# Side-chain substitutions in a minibinder against the PanD regulatory factor

The target is the PanD regulatory factor from Erwiniaceae.

Target sequence: MKLTIIRLQQFSLQDHSDLQKIWPQADTHALERQLDGQHQLYAALFNERLLAAVQVVITGNEGRLSQLMVREVTRRRGVGLYLLEDTLAQNPHITRWQVANDADDSAEAIAAFMQAAGFQFDAELQHYIHQQSK

Starting minibinder: DEELLSKLVNALLDADTEEERRRVLREFIRENGLSARQMLELFQILGESLGGDEDDFERKRAKFQRAADAGDRDAWIDFFLDLFDEILVKRN

Predicted structure:
Amino acid sequence: MKLTIIRLQQFSLQDHSDLQKIWPQADTHALERQLDGQHQLYAALFNERLLAAVQVVITGNEGRLSQLMVREVTRRRGVGLYLLEDTLAQNPHITRWQVANDADDSAEAIAAFMQAAGFQFDAELQHYIHQQSK
Amino acid sequence: DEELLSKLVNALLDADTEEERRRVLREFIRENGLSARQMLELFQILGESLGGDEDDFERKRAKFQRAADAGDRDAWIDFFLDLFDEILVKRN
Repeated sequence: MKLTIIRLQQFSLQDHSDLQKIWPQADTHALERQLDGQHQLYAALFNERLLAAVQVVITGNEGRLSQLMVREVTRRRGVGLYLLEDTLAQNPHITRWQVANDADDSAEAIAAFMQAAGFQFDAELQHYIHQQSK
Repeated sequence: DEELLSKLVNALLDADTEEERRRVLREFIRENGLSARQMLELFQILGESLGGDEDDFERKRAKFQRAADAGDRDAWIDFFLDLFDEILVKRN
């Protein structure tokens, strides 16, 4: 059994349950229906179970990440970092990423996490940006 | 044994609270008659599955072994749950 990052397009019954634990307020059936080439979902898979997930909207060569969340049992873990790094790696044609500012988390904890993932805070835009060299 | 570990992981992930996870782990150990050595083997398999640091695992193993030598079953539970959290996800 090995931790892997996968792109989800259709959800099993187990996926619906796990995603509900990741995002307690989500309608996972509506989420499943909206997925396409532009609206994508990546998740950390271990032992057939989802531990973390992030939503992605791709526009041209830019990507917008949102709703990055790790299940409560693993919040202090590198699953979130691995999920983010591998999501970027799976989309090599995206040259610029930004992260939606969706939560009232500690600024220090967020800054440390985003820096570890290679993002820089853009004070003018008020969000984190990652640019890849061509 | 990977089947046994898979069953434990699923049961722990289905639990909603820390108290439920503790109960699940206690029953798992009791129902399967697991020794301290067998629990360490499961830790090893889990750590390898998640790409854990061998030096870090060895330090945690020593702490677990001391609890096992003292016969403190609740300390086994505490160490395993802490290790489970760290092994599943490693942040730098």

Every structure and outcome here reflects a computational prediction of the interface, not a laboratory measurement.

## 1. Glutamate 86 to alanine

With binder glutamate 86 changed to alanine, predicted engagement of the target stays about the same. Glu86, in helix 5, has no stable target contact to lose, and the variant cannot be placed reliably. The starting sequence remains the template, meaning the best design so far, on which each new one is built.

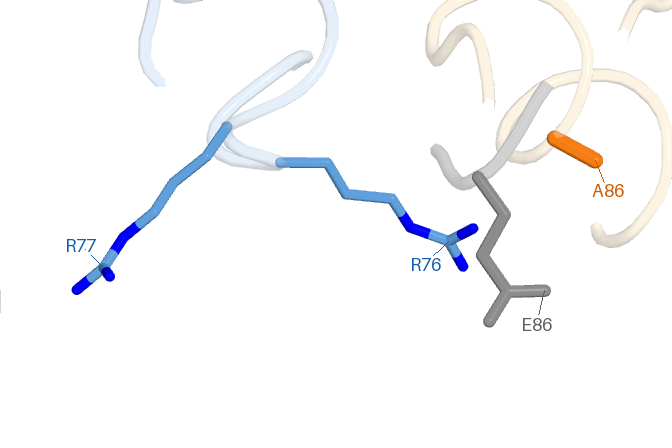
Glutamate 86 to alanine near target Arg76 and Arg77, with the old side chain gray, the new one orange and target residues blue. These views use one predicted model apiece and draw its polar contacts as dashes; some don't hold up in repeat predictions, and the text doesn't count them.

## 2. Glutamate 2 to tyrosine

Changing glutamate 2 to tyrosine has little effect on predicted binding. Glu2, at the start of helix 1, only grazes target Met1, and the variant's placement is too uncertain to show what the ring does.

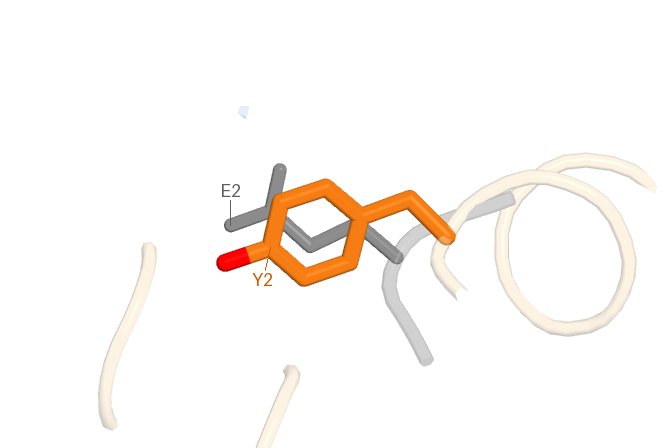
Glutamate 2 to tyrosine, with no target residue close enough to draw.

## 3. Arginine 91 to glutamate

The arginine 91 to glutamate variant's predicted engagement likely remains steady. Arg91, in the binder's tail, brushes target Arg75, Arg76 and Arg77. An acid might seem a better neighbor for them, but no advantage or dependable binding position emerges.

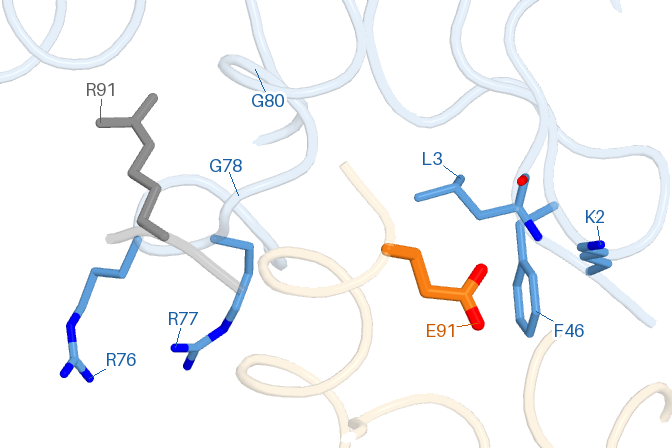
Arginine 91 to glutamate, laid onto the earlier pose, with target Phe46, Arg76 and Arg77 among the residues drawn.

## 4. Arginine 91 to phenylalanine

The arginine 91 to phenylalanine substitution seems to do little for modelled binding. The ring finds no lasting partner. Elsewhere, binder Val9 reaches target Met1, and Ile87 meets target Phe46 as Leu50 leaves it. The template is unchanged.

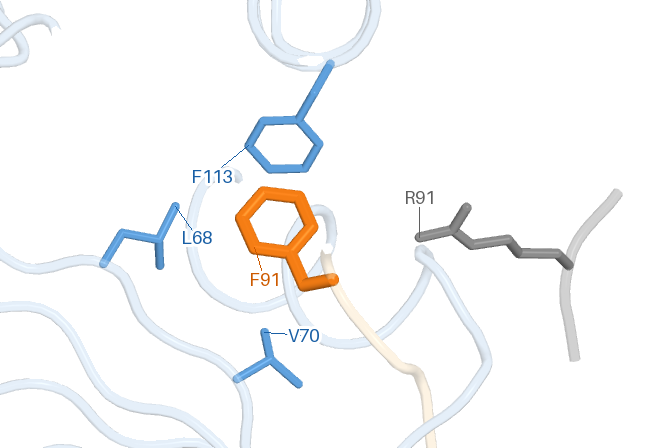
Arginine 91 to phenylalanine, with the old binder laid onto the new pose and target Leu68, Val70 and Phe113 drawn.

## 5. Aspartate 14 to tryptophan, serine 49 to leucine

With aspartate 14 changed to tryptophan and serine 49 to leucine, predicted engagement wanes. In the template, Asp14 of helix 1 forms a salt bridge with target Arg49, while Ser49 of helix 3 hydrogen-bonds to the backbone of target Met1 and lies against Phe46. The new side chains cannot reproduce those polar interactions, and the variant's placement is uncertain. Either substitution could be responsible, and both are dropped.

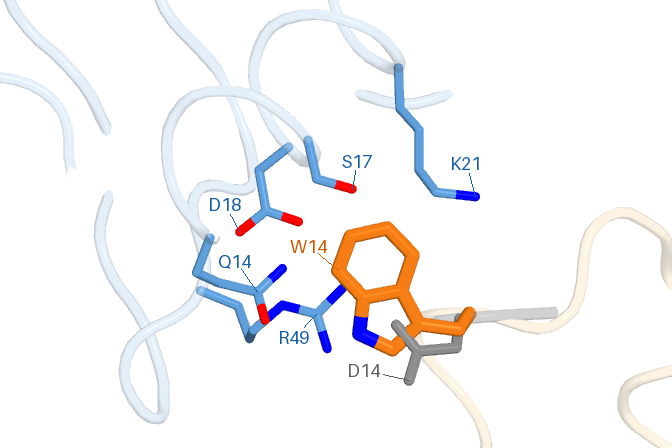
Aspartate 14 to tryptophan, laid onto the earlier pose, with target Gln14, Ser17, Asp18, Lys21 and Arg49.

## 6. Aspartate 14 to valine

Changing aspartate 14 to valine weakens predicted binding. The variant again has no reliable position, but this time residue 14 is isolated. Both a small and a large hydrophobic replacement accompany a decline, which suggests that the carboxylate facing target Arg49 matters. Asp14 stays.

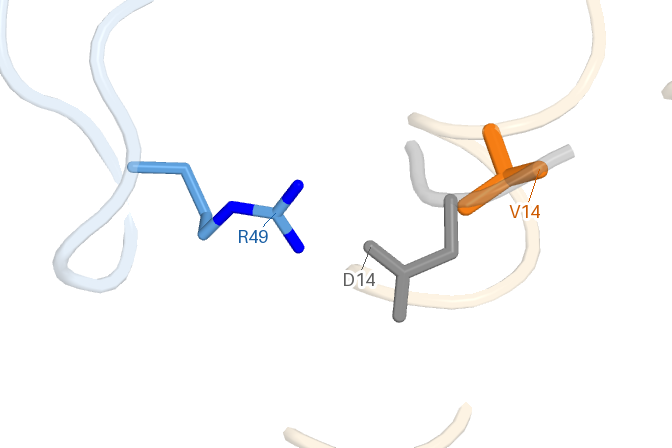
Aspartate 14 to valine beside target Arg49.

## 7. Arginine 21 to glutamine

The arginine 21 to glutamine variant's predicted engagement likely intensifies. Both side chains rest against target Val73 from helix 2, but the binder shifts, and its Ala15 gains a backbone hydrogen bond with target Arg71. Val73 lies in an arginine-rich loop, so removing a positive charge may ease the approach. This design becomes the template.

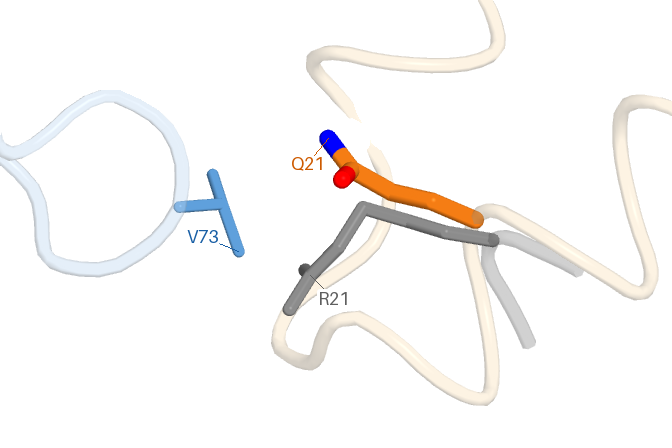
Arginine 21 to glutamine beside target Val73.

## 8. Phenylalanine 84 to leucine

The phenylalanine 84 to leucine substitution seems to help predicted binding greatly. Phe84, in helix 5, has no consistent target contact, whereas leucine settles against target Phe46. Farther away, binder Asp16 gains a salt bridge to target Arg71, and Glu18 lies along and pairs with target Arg75. The smaller, more flexible side chain plausibly lets the whole binding face seat better. This design is the new template.

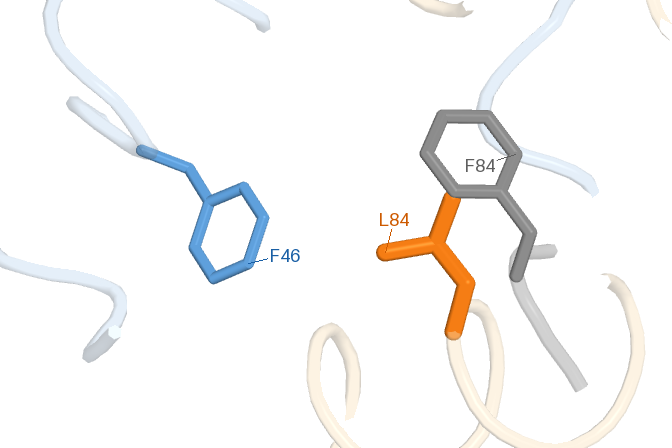
Phenylalanine 84 to leucine beside target Phe46.

## 9. Leucine 88 to aspartate, asparagine 92 to phenylalanine

With leucine 88 changed to aspartate and asparagine 92 to phenylalanine, predicted engagement falls sharply. Leu88, in helix 5, covers target Phe46 and Leu51, while aspartate only skims Arg76 and Gly78. The terminal Asn92 touches target Lys2, and phenylalanine there finds no stable partner.

The binder shifts. Its Leu50 meets target Phe46, but the Val9–Met1, Asp16–Arg71 and Glu18–Arg75 contacts (binder residue first) are lost. A charge facing a hydrophobic patch is a likely cause, though this pair cannot establish it. Neither substitution is kept.

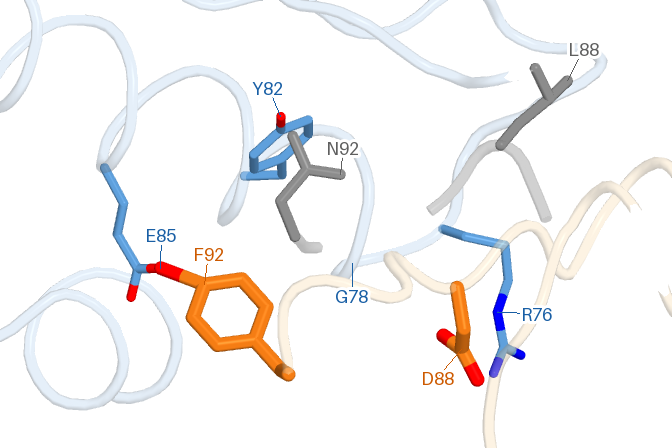
Leucine 88 to aspartate and asparagine 92 to phenylalanine, with the old binder laid onto the new pose and target Arg76, Gly78, Tyr82 and Glu85 drawn.

## 10. Leucine 84 to phenylalanine, valine 89 to threonine

Changing leucine 84 back to phenylalanine and valine 89 to threonine greatly weakens predicted binding. The restored ring makes only glancing contact with target Phe46, and Thr89 keeps valine's contact with target Arg76 but not with Gly78. Binder Asn10 trades its hydrogen bond to target Arg49 for one to Asn47, Asp14 trades a backbone bond to target Lys21 for a salt bridge, and Ala15 loses target Arg71.

Design 8 points to the reversion as the main cause, although threonine may contribute. The template stands.

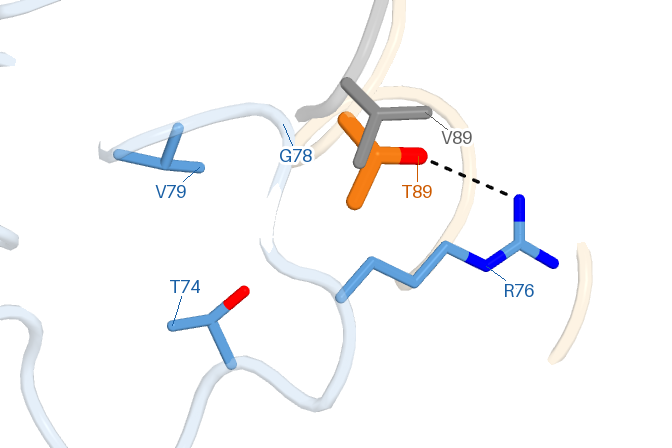
Valine 89 to threonine with target Thr74, Arg76, Gly78 and Val79.

## 11. Leucine 13 to phenylalanine, isoleucine 87 to valine

With leucine 13 changed to phenylalanine and isoleucine 87 to valine, predicted engagement likely intensifies. Leu13, in helix 1, lies against target Arg49 and Leu51 and makes a backbone hydrogen bond with Arg71. Phenylalanine keeps these, extends to Phe46 and Val73, and adds a backbone bond with Arg49. In helix 5, Val87 touches target Phe46 as isoleucine does, while Val89 loses target Arg76.

The ring's broader coverage of nonpolar surface is an attractive explanation, but neither substitution is tested alone. Both enter the template.

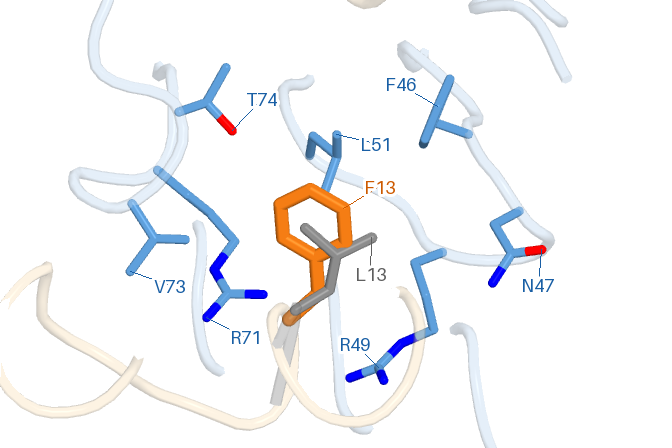
Leucine 13 to phenylalanine among target Phe46, Asn47, Arg49, Leu51, Arg71, Val73 and Thr74.

## 12. Leucine 88 to glutamine

The leucine 88 to glutamine substitution seems to hurt predicted binding severely. Leucine's contact with target Phe46 disappears, and glutamine establishes nothing lasting. Binder Phe13 also loses target Val73, and Ser49 loses its bond to the target Met1 backbone. Even a neutral polar residue is costly here, implying that position 88 needs hydrophobic character. Leu88 stays.

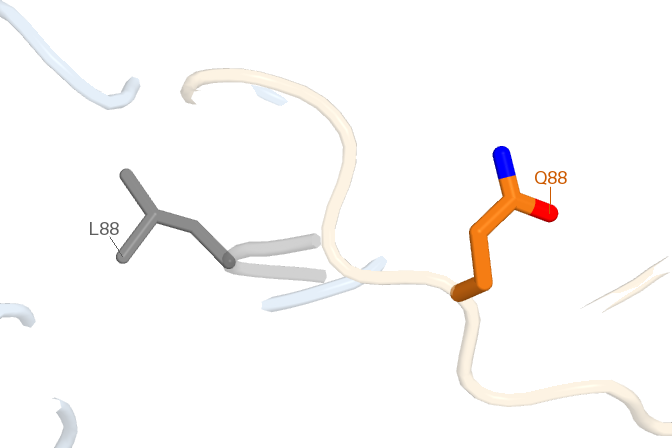
Leucine 88 to glutamine, with the old binder laid onto the new pose and no target residue close enough to draw.

## 13. Arginine 23 to glutamine, arginine 61 to lysine

With arginine 23 changed to glutamine and arginine 61 to lysine, predicted engagement persists essentially unchanged. These positions, in helices 2 and 4, make no regular target contact before or after, which probably explains the indifference. Neither substitution is adopted.

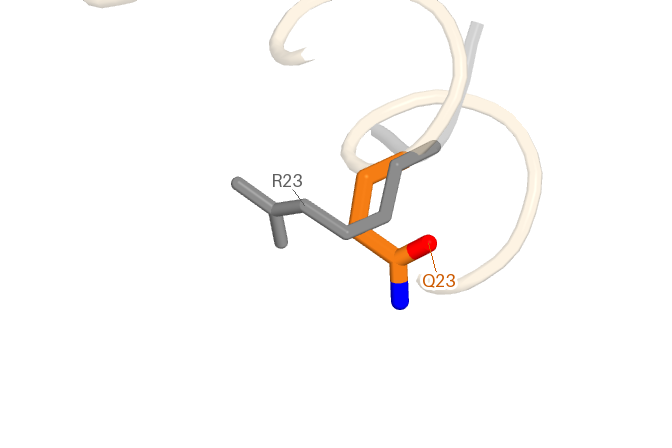
Arginine 23 to glutamine, with no target residue close enough to draw.

## 14. Valine 89 to asparagine

Changing valine 89 to asparagine has little effect on predicted binding. Valine rests on target Gly78, whereas asparagine hydrogen-bonds to that residue's backbone and leans on Arg76. The exchange appears roughly even, so this position can accept a polar group, unlike neighboring position 88. The template keeps valine.

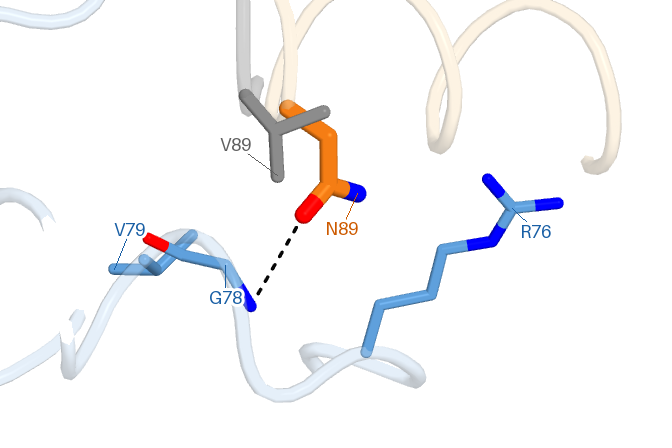
Valine 89 to asparagine with target Arg76, Gly78 and Val79.

## 15. Glutamate 86 to alanine

On the current template, the glutamate 86 to alanine variant's predicted engagement likely remains steady. Neither side chain holds a target contact, consistent with design 1, and Glu86 is retained.

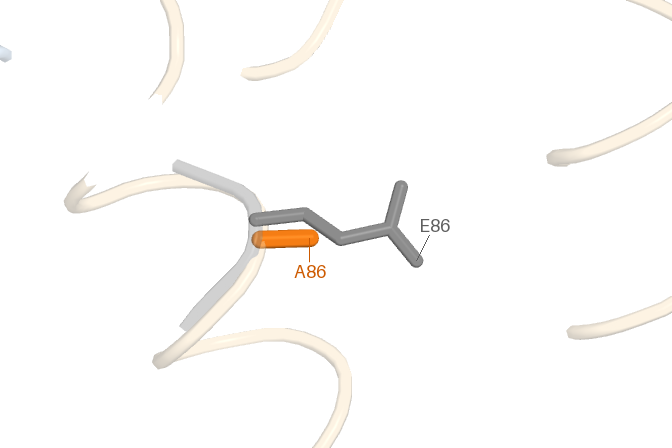
Glutamate 86 to alanine, with no target residue close enough to draw.

## 16. Glutamate 2 to phenylalanine

The glutamate 2 to phenylalanine substitution seems to do little for modelled binding. The ring reaches target Met1, which Glu2 does not consistently touch in this template. A contact between chain ends may be too peripheral to matter, and it is not carried forward.

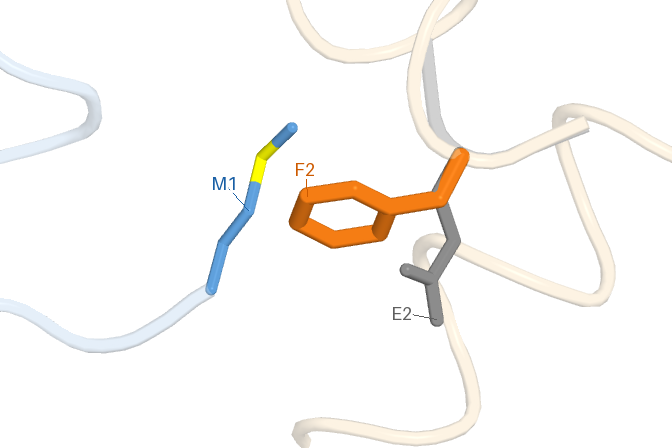
Glutamate 2 to phenylalanine beside target Met1.

## 17. Leucine 88 to lysine, lysine 90 to phenylalanine

With leucine 88 changed to lysine and lysine 90 to phenylalanine, predicted engagement drops steeply. Lys88 leaves target Phe46 and only brushes Gly78, while position 90, in the tail, has no stable contact either way.

The binder shifts, bringing its Leu46, Ser49 and Leu50 against target Phe46. Binder Val9 loses target Met1, and the backbone bonds from Phe13 to target Arg49 and from Ala15 to target Arg71 break. Given design 12, losing Leu88 is probably enough to explain the decline. Neither substitution is kept.

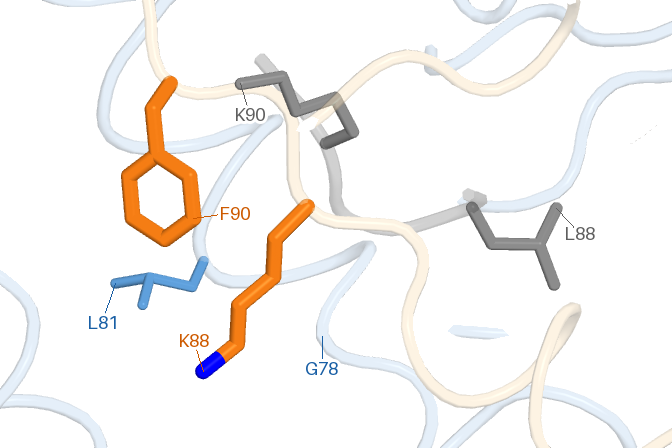
Leucine 88 to lysine and lysine 90 to phenylalanine, with the old binder laid onto the new pose and target Gly78 and Leu81 drawn.

## The best design

Design 11 is the best overall, carrying Phe13, Gln21, Leu84 and Val87. Its interface is modelled with confidence, and its predicted binding is far better than that of the starting sequence.

Final minibinder: DEELLSKLVNALFDADTEEEQRRVLREFIRENGLSARQMLELFQILGESLGGDEDDFERKRAKFQRAADAGDRDAWIDFFLDLLDEVLVKRN

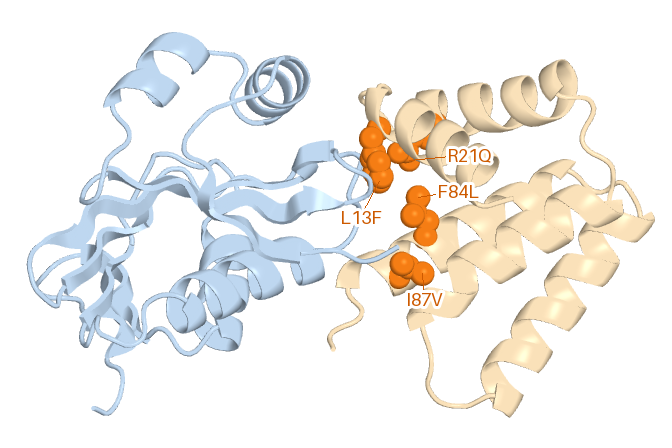
The final complex, with the target pale blue, the binder pale orange and side chains that differ from the start as orange spheres.

## What the target wants from a binder

The predictions favor a hydrophobic cluster around target Phe46, supplied by binder Val9, Phe13, Leu84, Val87 and Leu88. Leucine is strongly preferred to phenylalanine at 84. Leucine should also stay at 88, where every design with a polar or charged replacement fares much worse. Phe13 spans target Phe46, Arg49, Leu51 and Val73, though its benefit is seen only together with Val87.

Around that cluster, the predictions favor acidic or neutral polar residues facing the target's basic ones. Binder Asp14 pairs with target Arg49, and hydrophobic replacements are best avoided. Glutamine is preferred to arginine at binder position 21, beside target Val73. In the final model, Asp16 also pairs with target Lys21 and Arg71, and Glu18, Asp82 and Asp85 with target Arg75, though these positions are not varied.

Binder position 89 accepts valine or asparagine, and the substitutions tried at 2, 23, 61, 86 and 91 bring no predicted gain. Arg91 is varied only on the starting template, however, and in the final model it lies against target Tyr82 and pairs with target Glu85, so it may no longer be as free to change.